Interviewer: How does a nanobody grip a patch where leucines and isoleucines lie among acidic and basic side chains, across both helix and strand? That is the problem posed by this site on a bacterial GIY-YIG domain-containing protein.

The target is: MPDKNWSSYLLKCSDGSLYCGVTKNMENRLIKHNEGTASKDTRSRLPVKLAAIKGDFTKREAFHLEYQIKNTPTHKKIATLNDWKPEN

The starting nanobody is: QVQLVESGGGLVQVGGSLRLSCVVSGSGFNLYYMGWYRQAPGKRREMVADIPGVDYTKYAGSVKGRFTISRDNAKKTSYLQMNNVKPEDTGVYYCRLLYDKPYWGQGTQVTVSS

This is the structural model for those sequences.
Amino acid sequence: MPDKNWSSYLLKCSDGSLYCGVTKNMENRLIKHNEGTASKDTRSRLPVKLAAIKGDFTKREAFHLEYQIKNTPTHKKIATLNDWKPEN
Amino acid sequence: QVQLVESGGGLVQVGGSLRLSCVVSGSGFNLYYMGWYRQAPGKRREMVADIPGVDYTKYAGSVKGRFTISRDNAKKTSYLQMNNVKPEDTGVYYCRLLYDKPYWGQGTQVTVSS
């Protein structure tokens, strides 16, 4: 069975925007973002803060949710993440 | 400034129950990725339970079915309900908050007596 150690997450950036990503370790990823070594997008808008996360996903599930969130209007992104359920 | 204060630790008999609380003070978002870790003497600090999302909790295998993590966002408080405790549950229990970085409380001692 595929590993279910992936998470999809949203960060609130300093300019109020939301950044969406995926990770196997949210703590390490958040530290890297705030160190400025994770993404060019967040590096210009530090500090970032965890706004939402959902995990215990396969890699495929996490990237699917990330894709859907990126195609969702900003004001609906957090609800979309929180309500999302993987298909069996 | 973010501060975490644990309470509720103490002496509990094997098979008994204990409820730990962690109050977060300071500014923060609505989401509090909170967790409980513990450290027995001479051992590394280990994850006990995490509550990273609204309907999403994680547990160490050794506590699954016995411990329950919850939170009250209005009170900025996380709870760890410890049921059917065992001698191996003895240790210092730490609350953790992940927000912009990890924050830790000072810890509360839990001692399980046989």
């Amino acid at each position: 069975m595929p590993d279910k150690n992936w998470s999809s997450y949203l960060l609130k950036c300093s300019d109020g925007s939301l950044y969406c990503g995926v990770t196997k370790n949210m703590e390490n990823r958040l530290i890297k973002h705030n160190e400025g070594t994770a993404s060019k997008d967040t590096r210009s808008r530090l500090p970032v803060k965890l706004a939402a996360i959902k995990g215990d996903f396969t890699k495929r599930e996490a990237f699917h949710l990330e894709y859907q969130i990126k195609n969702t209007p900003t004001h609906k992104k957090i609800a979309t993440l929180n309500d999302w359920k993987p298909e069996n | 400034q973010v501060q975490l204060v644990e309470s509720g630790g103490g002496l509990v008999q094997v098979g008994g129950s204990l409820r730990l609380s962690c109050v977060v003070s300071g500014s923060g978002f609505n989401l509090y990725y909170m967790g409980w870790y513990r450290q027995a003497p001479g051992k590394r600090r280990e994850m006990v339970a995490d509550i990273p999302g609204v309907d999403y909790t994680k547990y160490a295998g050794s506590v699954k079915g016995r411990f329950t993590i919850s939170r009250d966002n209005a009170k900025k408080t996380s709870y760890l309900q410890m049921n059917n405790v065992k001698p191996e549950d003895t240790g210092v229990y730490y609350c953790r908050l992940l927000y912009d970085k990890p924050y830790w409380g000072q810890g509360t001692q839990v001692t399980v007596s046989s």

Designer: It has to cover the greasy side chains while leaving polar groups a partner or access to water. Every structure and binding effect here is a computed prediction, not an experimental finding. Numbering runs sequentially along each chain, with no antibody scheme.

In the starting CDR3 loop, Leu98 rests against the target's helical Met26, Glu27 and Leu30, Arg96 pairs with Glu27, and Tyr99 hydrogen-bonds to the target's Leu50, backbone to backbone. Tyr33 in CDR1 spans helix and strand, while Tyr56 in CDR2 reaches a target loop.

Interviewer: What happens with Leu98Lys and Asp100Glu, both in CDR3?

Designer: The pair scores far below the starting design, which remains the running best. Leu98 had covered the helix, and the backbone of Asp100 had bonded to the target's Asn34, but the variant has no reliable predicted placement. A charge against methionine and leucine is plausibly costly, though neither edit is isolated.

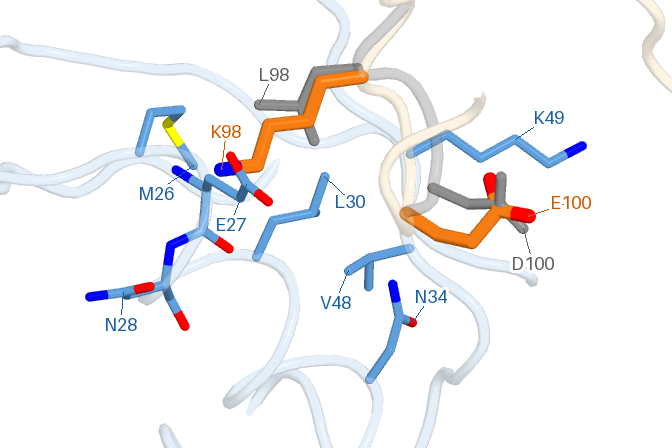
Leu98Lys and Asp100Glu overlaid on the earlier pose near target Met26, Glu27, Leu30 and Asn34, with old side chains gray, new ones orange and target residues blue. Throughout, dashed lines are the polar contacts of just the one model drawn; the text follows the consensus of the predictions, so the two can differ.

Interviewer: And Gly53Leu and Tyr56Trp in CDR2, with Leu98Ile?

Designer: That round scores far below the running best. Gly53 had only grazed the target's Ile53, while Tyr56 lay along target residues Lys54 to Asp56, hydrogen-bonding to the aspartate. The new arrangement is too uncertain to read. Added bulk in CDR2 or altered branching at position 98 could each be responsible.

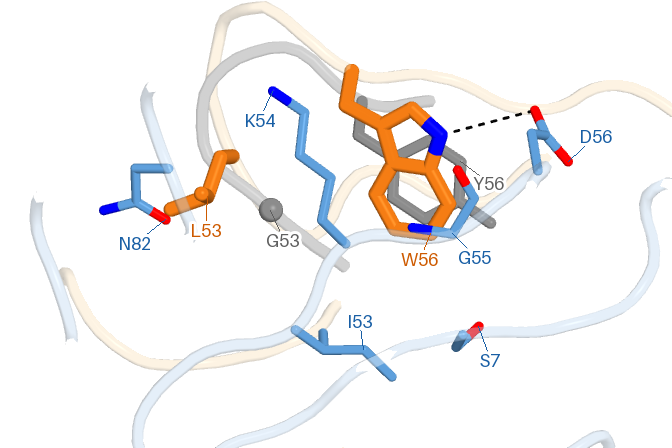
Tyr56Trp and Gly53Leu beside target Ile53, Lys54, Gly55 and Asp56.

Interviewer: How about Phe29Gln with Leu98Phe?

Designer: It scores far below, with no dependable docking. Phe29 in CDR1 had no steady target contact, so one might suspect that a ring fits poorly where Leu98 met the helix. However, Phe29 could also be supporting its own loop.

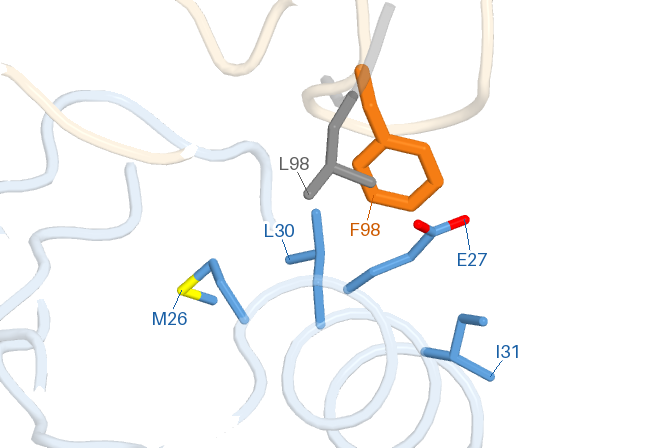
Leu98Phe beside target Met26, Glu27, Leu30 and Ile31.

Interviewer: What does Pro52Phe do in CDR2?

Designer: It scores about level with the running best and is not kept. Proline scarcely reached the target's Ile53, whereas phenylalanine lies against it. The binder's Asn30 also gains a hydrogen bond to the target's Leu50 backbone, and its Val54 meets target Asn82. Extra contacts need not mean better predicted binding.

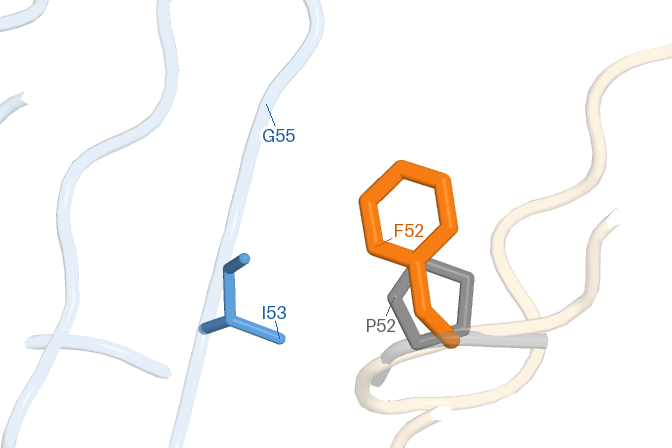
Pro52Phe beside target Ile53 and Gly55.

Interviewer: What about Arg96Ile and Leu98Asp?

Designer: Together they score far below the running best, and no convincing complex emerges. The edits remove the arginine that paired with the target's Glu27 and put an acid where leucine touched that same glutamate. Charge repulsion and lost hydrophobic cover are both reasonable suspects.

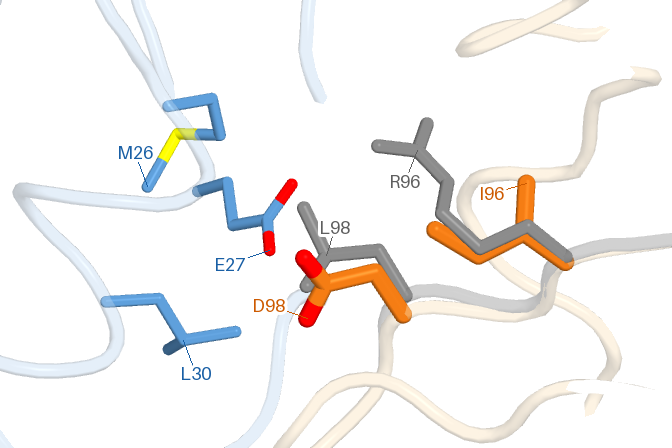
Leu98Asp and Arg96Ile overlaid on the earlier pose near target Met26, Glu27 and Leu30.

Interviewer: And Pro102Gly by itself?

Designer: This single CDR3 edit scores far below. Proline sat against Glu27 and Ile31 on the target helix, and with glycine the binder's position becomes uncertain. Glycine removes both the ring's surface and its restraint on the backbone, so the loop may lose shape as well as contact.

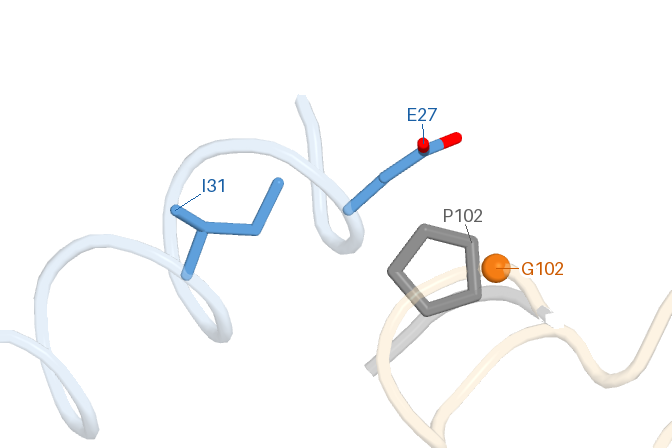
Pro102Gly overlaid on the earlier pose near target Glu27 and Ile31.

Interviewer: Where do Leu31Ile and Pro52Ala land?

Designer: They score below the running best. Neither side chain at CDR1 position 31 holds a steady target contact, and alanine, like proline, only brushes the target's Ile53. Elsewhere, the binder's Val54 gains target Asn82, but its Tyr56 loses contact with target Lys54 and its hydrogen bonds to Asp56. The cost may therefore come indirectly, through how CDR2 sits.

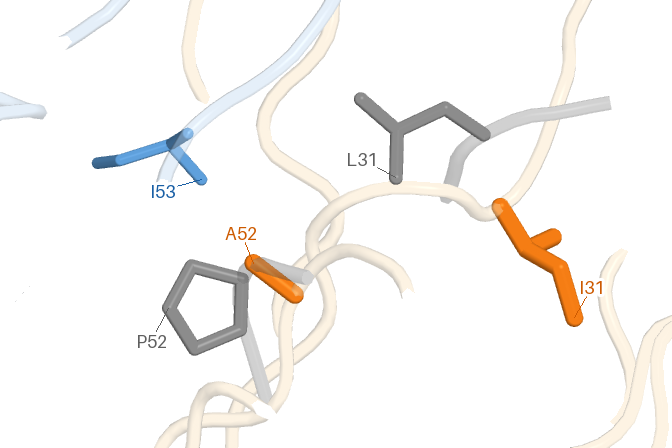
Leu31Ile and Pro52Ala near target Ile53, with the old binder overlaid on the new pose.

Interviewer: What comes of Lys58Tyr?

Designer: It scores far below, and the binder cannot be placed with confidence. This CDR2 lysine made only glancing contact with the target's Asp56, which hardly explains so large a drop. Attraction between opposite charges, which needs no close packing, is one possibility.

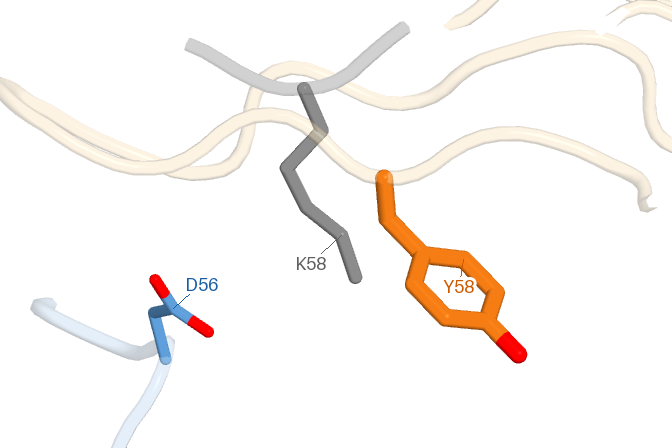
Lys58Tyr beside target Asp56.

Interviewer: Suppose Tyr56Asn, Thr57Arg and Leu98Tyr come together?

Designer: The trio scores far below the running best, leaving no trustworthy contacts to inspect. Thr57 had no steady partner, but the other edits shrink the side chain on the target loop and enlarge the one on its helix. Their effects cannot be separated.

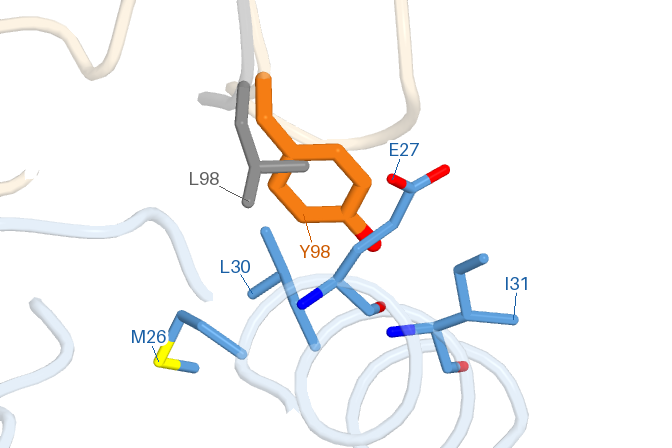
Leu98Tyr overlaid on the earlier pose near target Met26, Glu27, Leu30 and Ile31.

Interviewer: How does Pro52Phe fare alongside Gly53Asp?

Designer: That combination scores below the running best, still the starting design. Phe52 again lies on the target's Ile53, the new aspartate just skims target Asn82, and the binder's Tyr56 loses a hydrogen bond to target Asp56. Since Pro52Phe alone was neutral, the aspartate looks responsible, perhaps because it brings negative charge toward an acidic loop.

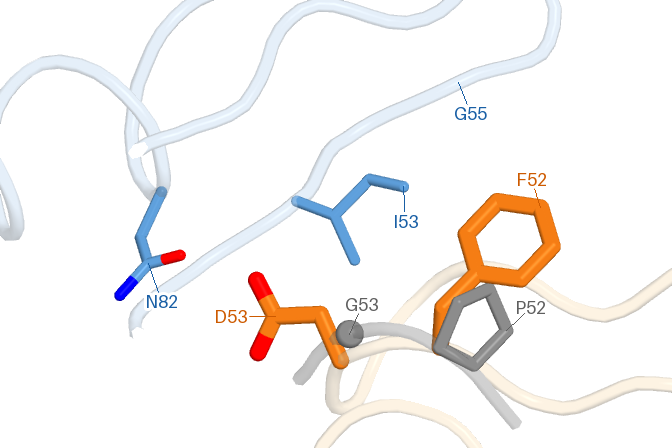
Pro52Phe and Gly53Asp beside target Ile53, Gly55 and Asn82.

Interviewer: And Pro52Lys?

Designer: It scores above the starting design and becomes the running best. Where proline hardly touched, lysine lies along the target's Ile53 and Gly55, hydrogen-bonds to Ser7 and forms a salt bridge with Asp56. Phenylalanine also covered Ile53 without benefit, so the charged tip is the likely advantage.

The binder's Asn30 and Val54 gain the same contacts as with phenylalanine, and its Asp100 meets target Lys49. Meanwhile, its Tyr33 leaves target Leu50, and its Tyr56 loses the bond to the target's Asp56 backbone.

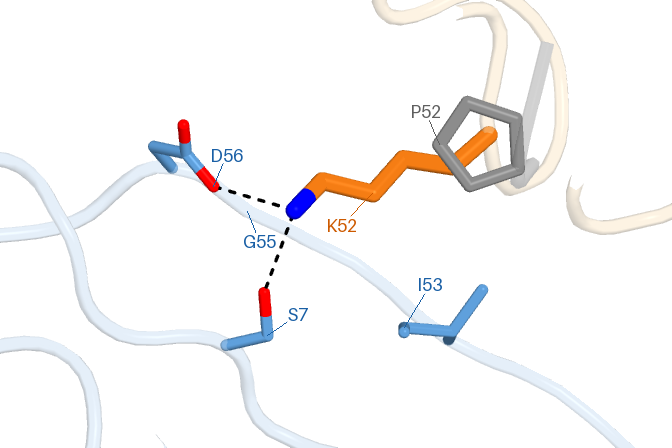
Pro52Lys beside target Ser7, Ile53, Gly55 and Asp56.

Interviewer: With Lys52 carried forward, what does Tyr99Ile do?

Designer: It scores about the same, so tyrosine stays. Isoleucine still touches the target's Lys49 and keeps the backbone bond to Leu50, which suggests the ring is dispensable. The binder's Asn30 gains a bond to the target's Ala51 backbone, while some packing on target Gly55, Lys49 and Ile31 is lost.

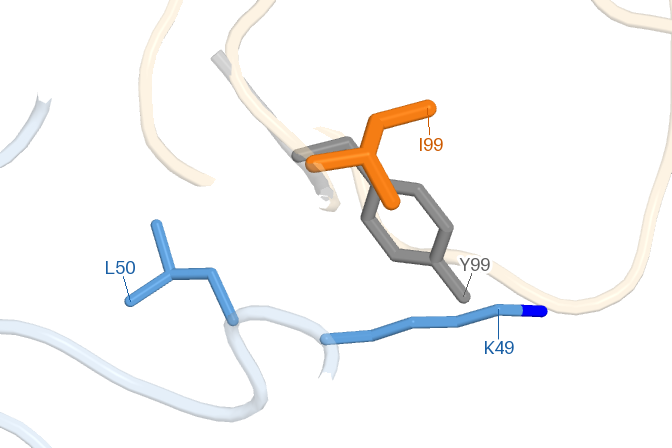
Tyr99Ile beside target Lys49 and Leu50.

Interviewer: What about Tyr56Leu, Tyr99Ile and Asp100Tyr in one round?

Designer: This set scores above the running best, and all three edits carry forward. Leu56 covers the target's Gly55 and Asp56 as tyrosine did. Ile99 keeps its backbone bond but leaves target Lys49. Tyr100 retains the backbone bond to target Asn34 and spreads over Pro47, Val48 and Lys49, where aspartate lay against only the lysine.

The binder's Gly28 also gains a backbone hydrogen bond to target Lys49, while its Asn30 releases target Leu50 and its Lys52 leaves target Gly55. A ring over proline and valine is an appealing explanation, but that edit is not isolated.

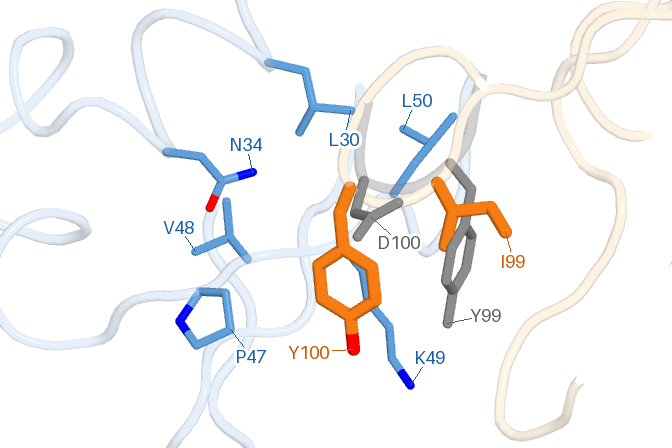
Asp100Tyr and Tyr99Ile beside target Asn34, Pro47, Val48, Lys49 and Leu50.

Interviewer: How do Gly28Gln, Tyr33Trp and Lys101Met turn out?

Designer: They score far below the running best, and the binder shifts. Gln28 lacks glycine's bond to target Lys49, and Met101 loses lysine's faint touch on target Leu30. Tyr33 had met the target's Met26 and Ile53, whereas tryptophan meets Met26, Glu27, Leu30 and Leu50.

Although the binder's Leu56 and Ile99 find new packing, Leu56 leaves target Asp56, and Lys52 loses both polar partners. The larger ring may pull CDR2 out of register, though the other edits could contribute.

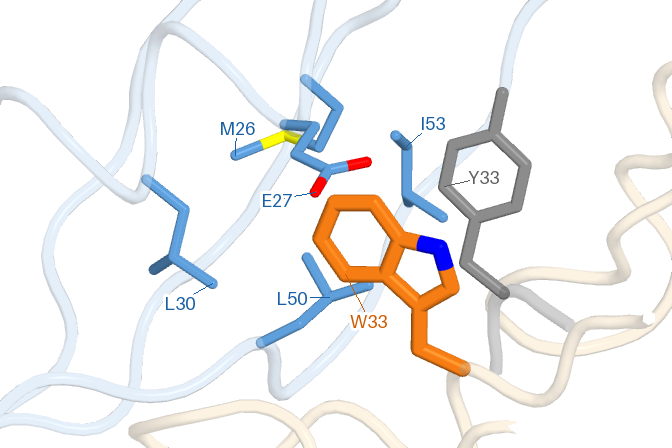
Tyr33Trp beside target Met26, Glu27, Leu30, Leu50 and Ile53.

Interviewer: And Leu56Gln alone?

Designer: It scores roughly level, and leucine stays. Glutamine trades packing on the target's Asp56 for Lys54 and adds a hydrogen bond to the Gly55 backbone, while the binder's Lys52 loses its salt bridge. The changes may cancel, or that bridge may matter less than it appears to.

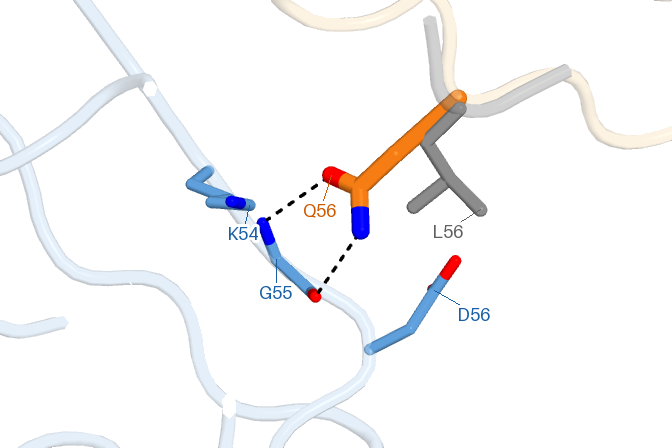
Leu56Gln beside target Lys54, Gly55 and Asp56.

Interviewer: What follows from Tyr32Thr and Tyr100Phe?

Designer: The pair scores above the running best and replaces it. In CDR1, Tyr32 lay on the target's Ala51 and Ala52, while threonine meets Leu50 and Ala52. The binder's Leu98 now reaches target Leu50 too. Phe100 keeps all of tyrosine's contacts, so the hydroxyl seems unnecessary. A smaller residue at 32 may seat better on the strand, but either edit could supply the gain.

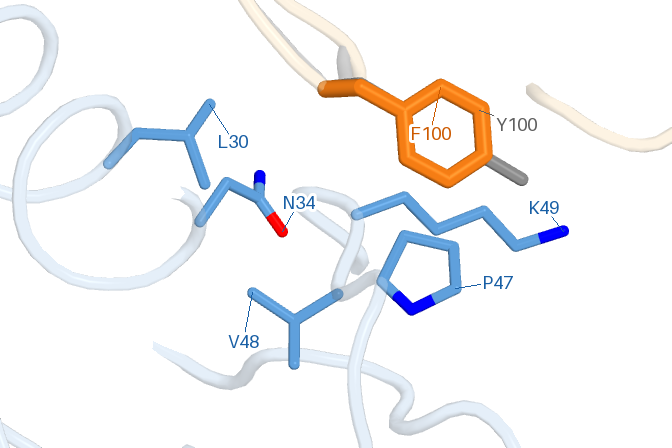
Tyr100Phe beside target Asn34, Pro47, Val48 and Lys49.

Interviewer: How about Thr32Tyr with Leu98Pro?

Designer: That scores far below the running best, with no credible placement. Thr32 had touched the target strand, and Leu98 had bridged helix and strand. Tyrosine at 32 allowed a defined complex earlier, so proline is the likelier cause, as it shortens the side chain and constrains the CDR3 backbone.

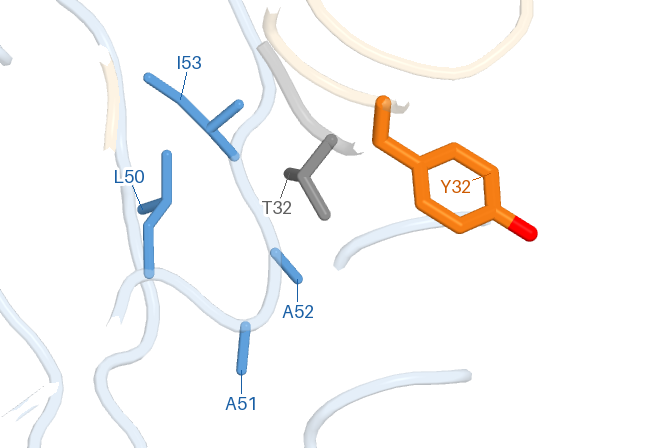
Thr32Tyr overlaid on the earlier pose near target Leu50, Ala51, Ala52 and Ile53.

Interviewer: Which design is best overall?

Designer: The one carrying Tyr32Thr, Pro52Lys, Tyr56Leu, Tyr99Ile and Asp100Phe. It scores far above the start, and its interface is predicted with confidence.

Its sequence is: QVQLVESGGGLVQVGGSLRLSCVVSGSGFNLTYMGWYRQAPGKRREMVADIKGVDLTKYAGSVKGRFTISRDNAKKTSYLQMNNVKPEDTGVYYCRLLIFKPYWGQGTQVTVSS

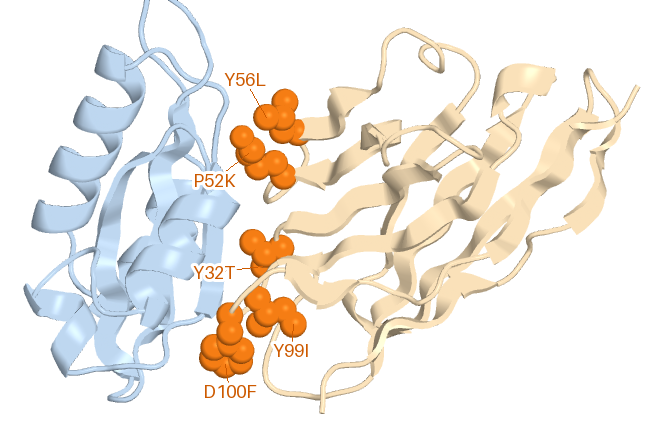
The whole final complex, with the target pale blue, the binder pale orange and side chains that differ from the start as orange spheres.

Interviewer: So what does this target want from a binder?

Designer: On the target helix, the predictions favor the binder's Leu98 over Met26 and Leu30, its Pro102 against Glu27 and Ile31, and its Arg96 paired with Glu27. Along the target strand, they favor a backbone bond from binder position 99, either tyrosine or isoleucine, with a small Thr32 and an aromatic Tyr33 nearby. A ring at binder position 100 suits the target's Pro47 and Val48.

Around the target's Asp56, they favor positive charge, and the binder's Lys52 and Lys58 both form salt bridges to it in the final model. Binder position 56 is more permissive, accepting leucine or glutamine.

They disfavor glycine at binder position 102, tyrosine at 58 and probably an acid at 53, and they cast doubt on tryptophan at 33. Every variant replacing Leu98 scores far below its running best, always alongside other edits, so the cautious reading is to keep that leucine.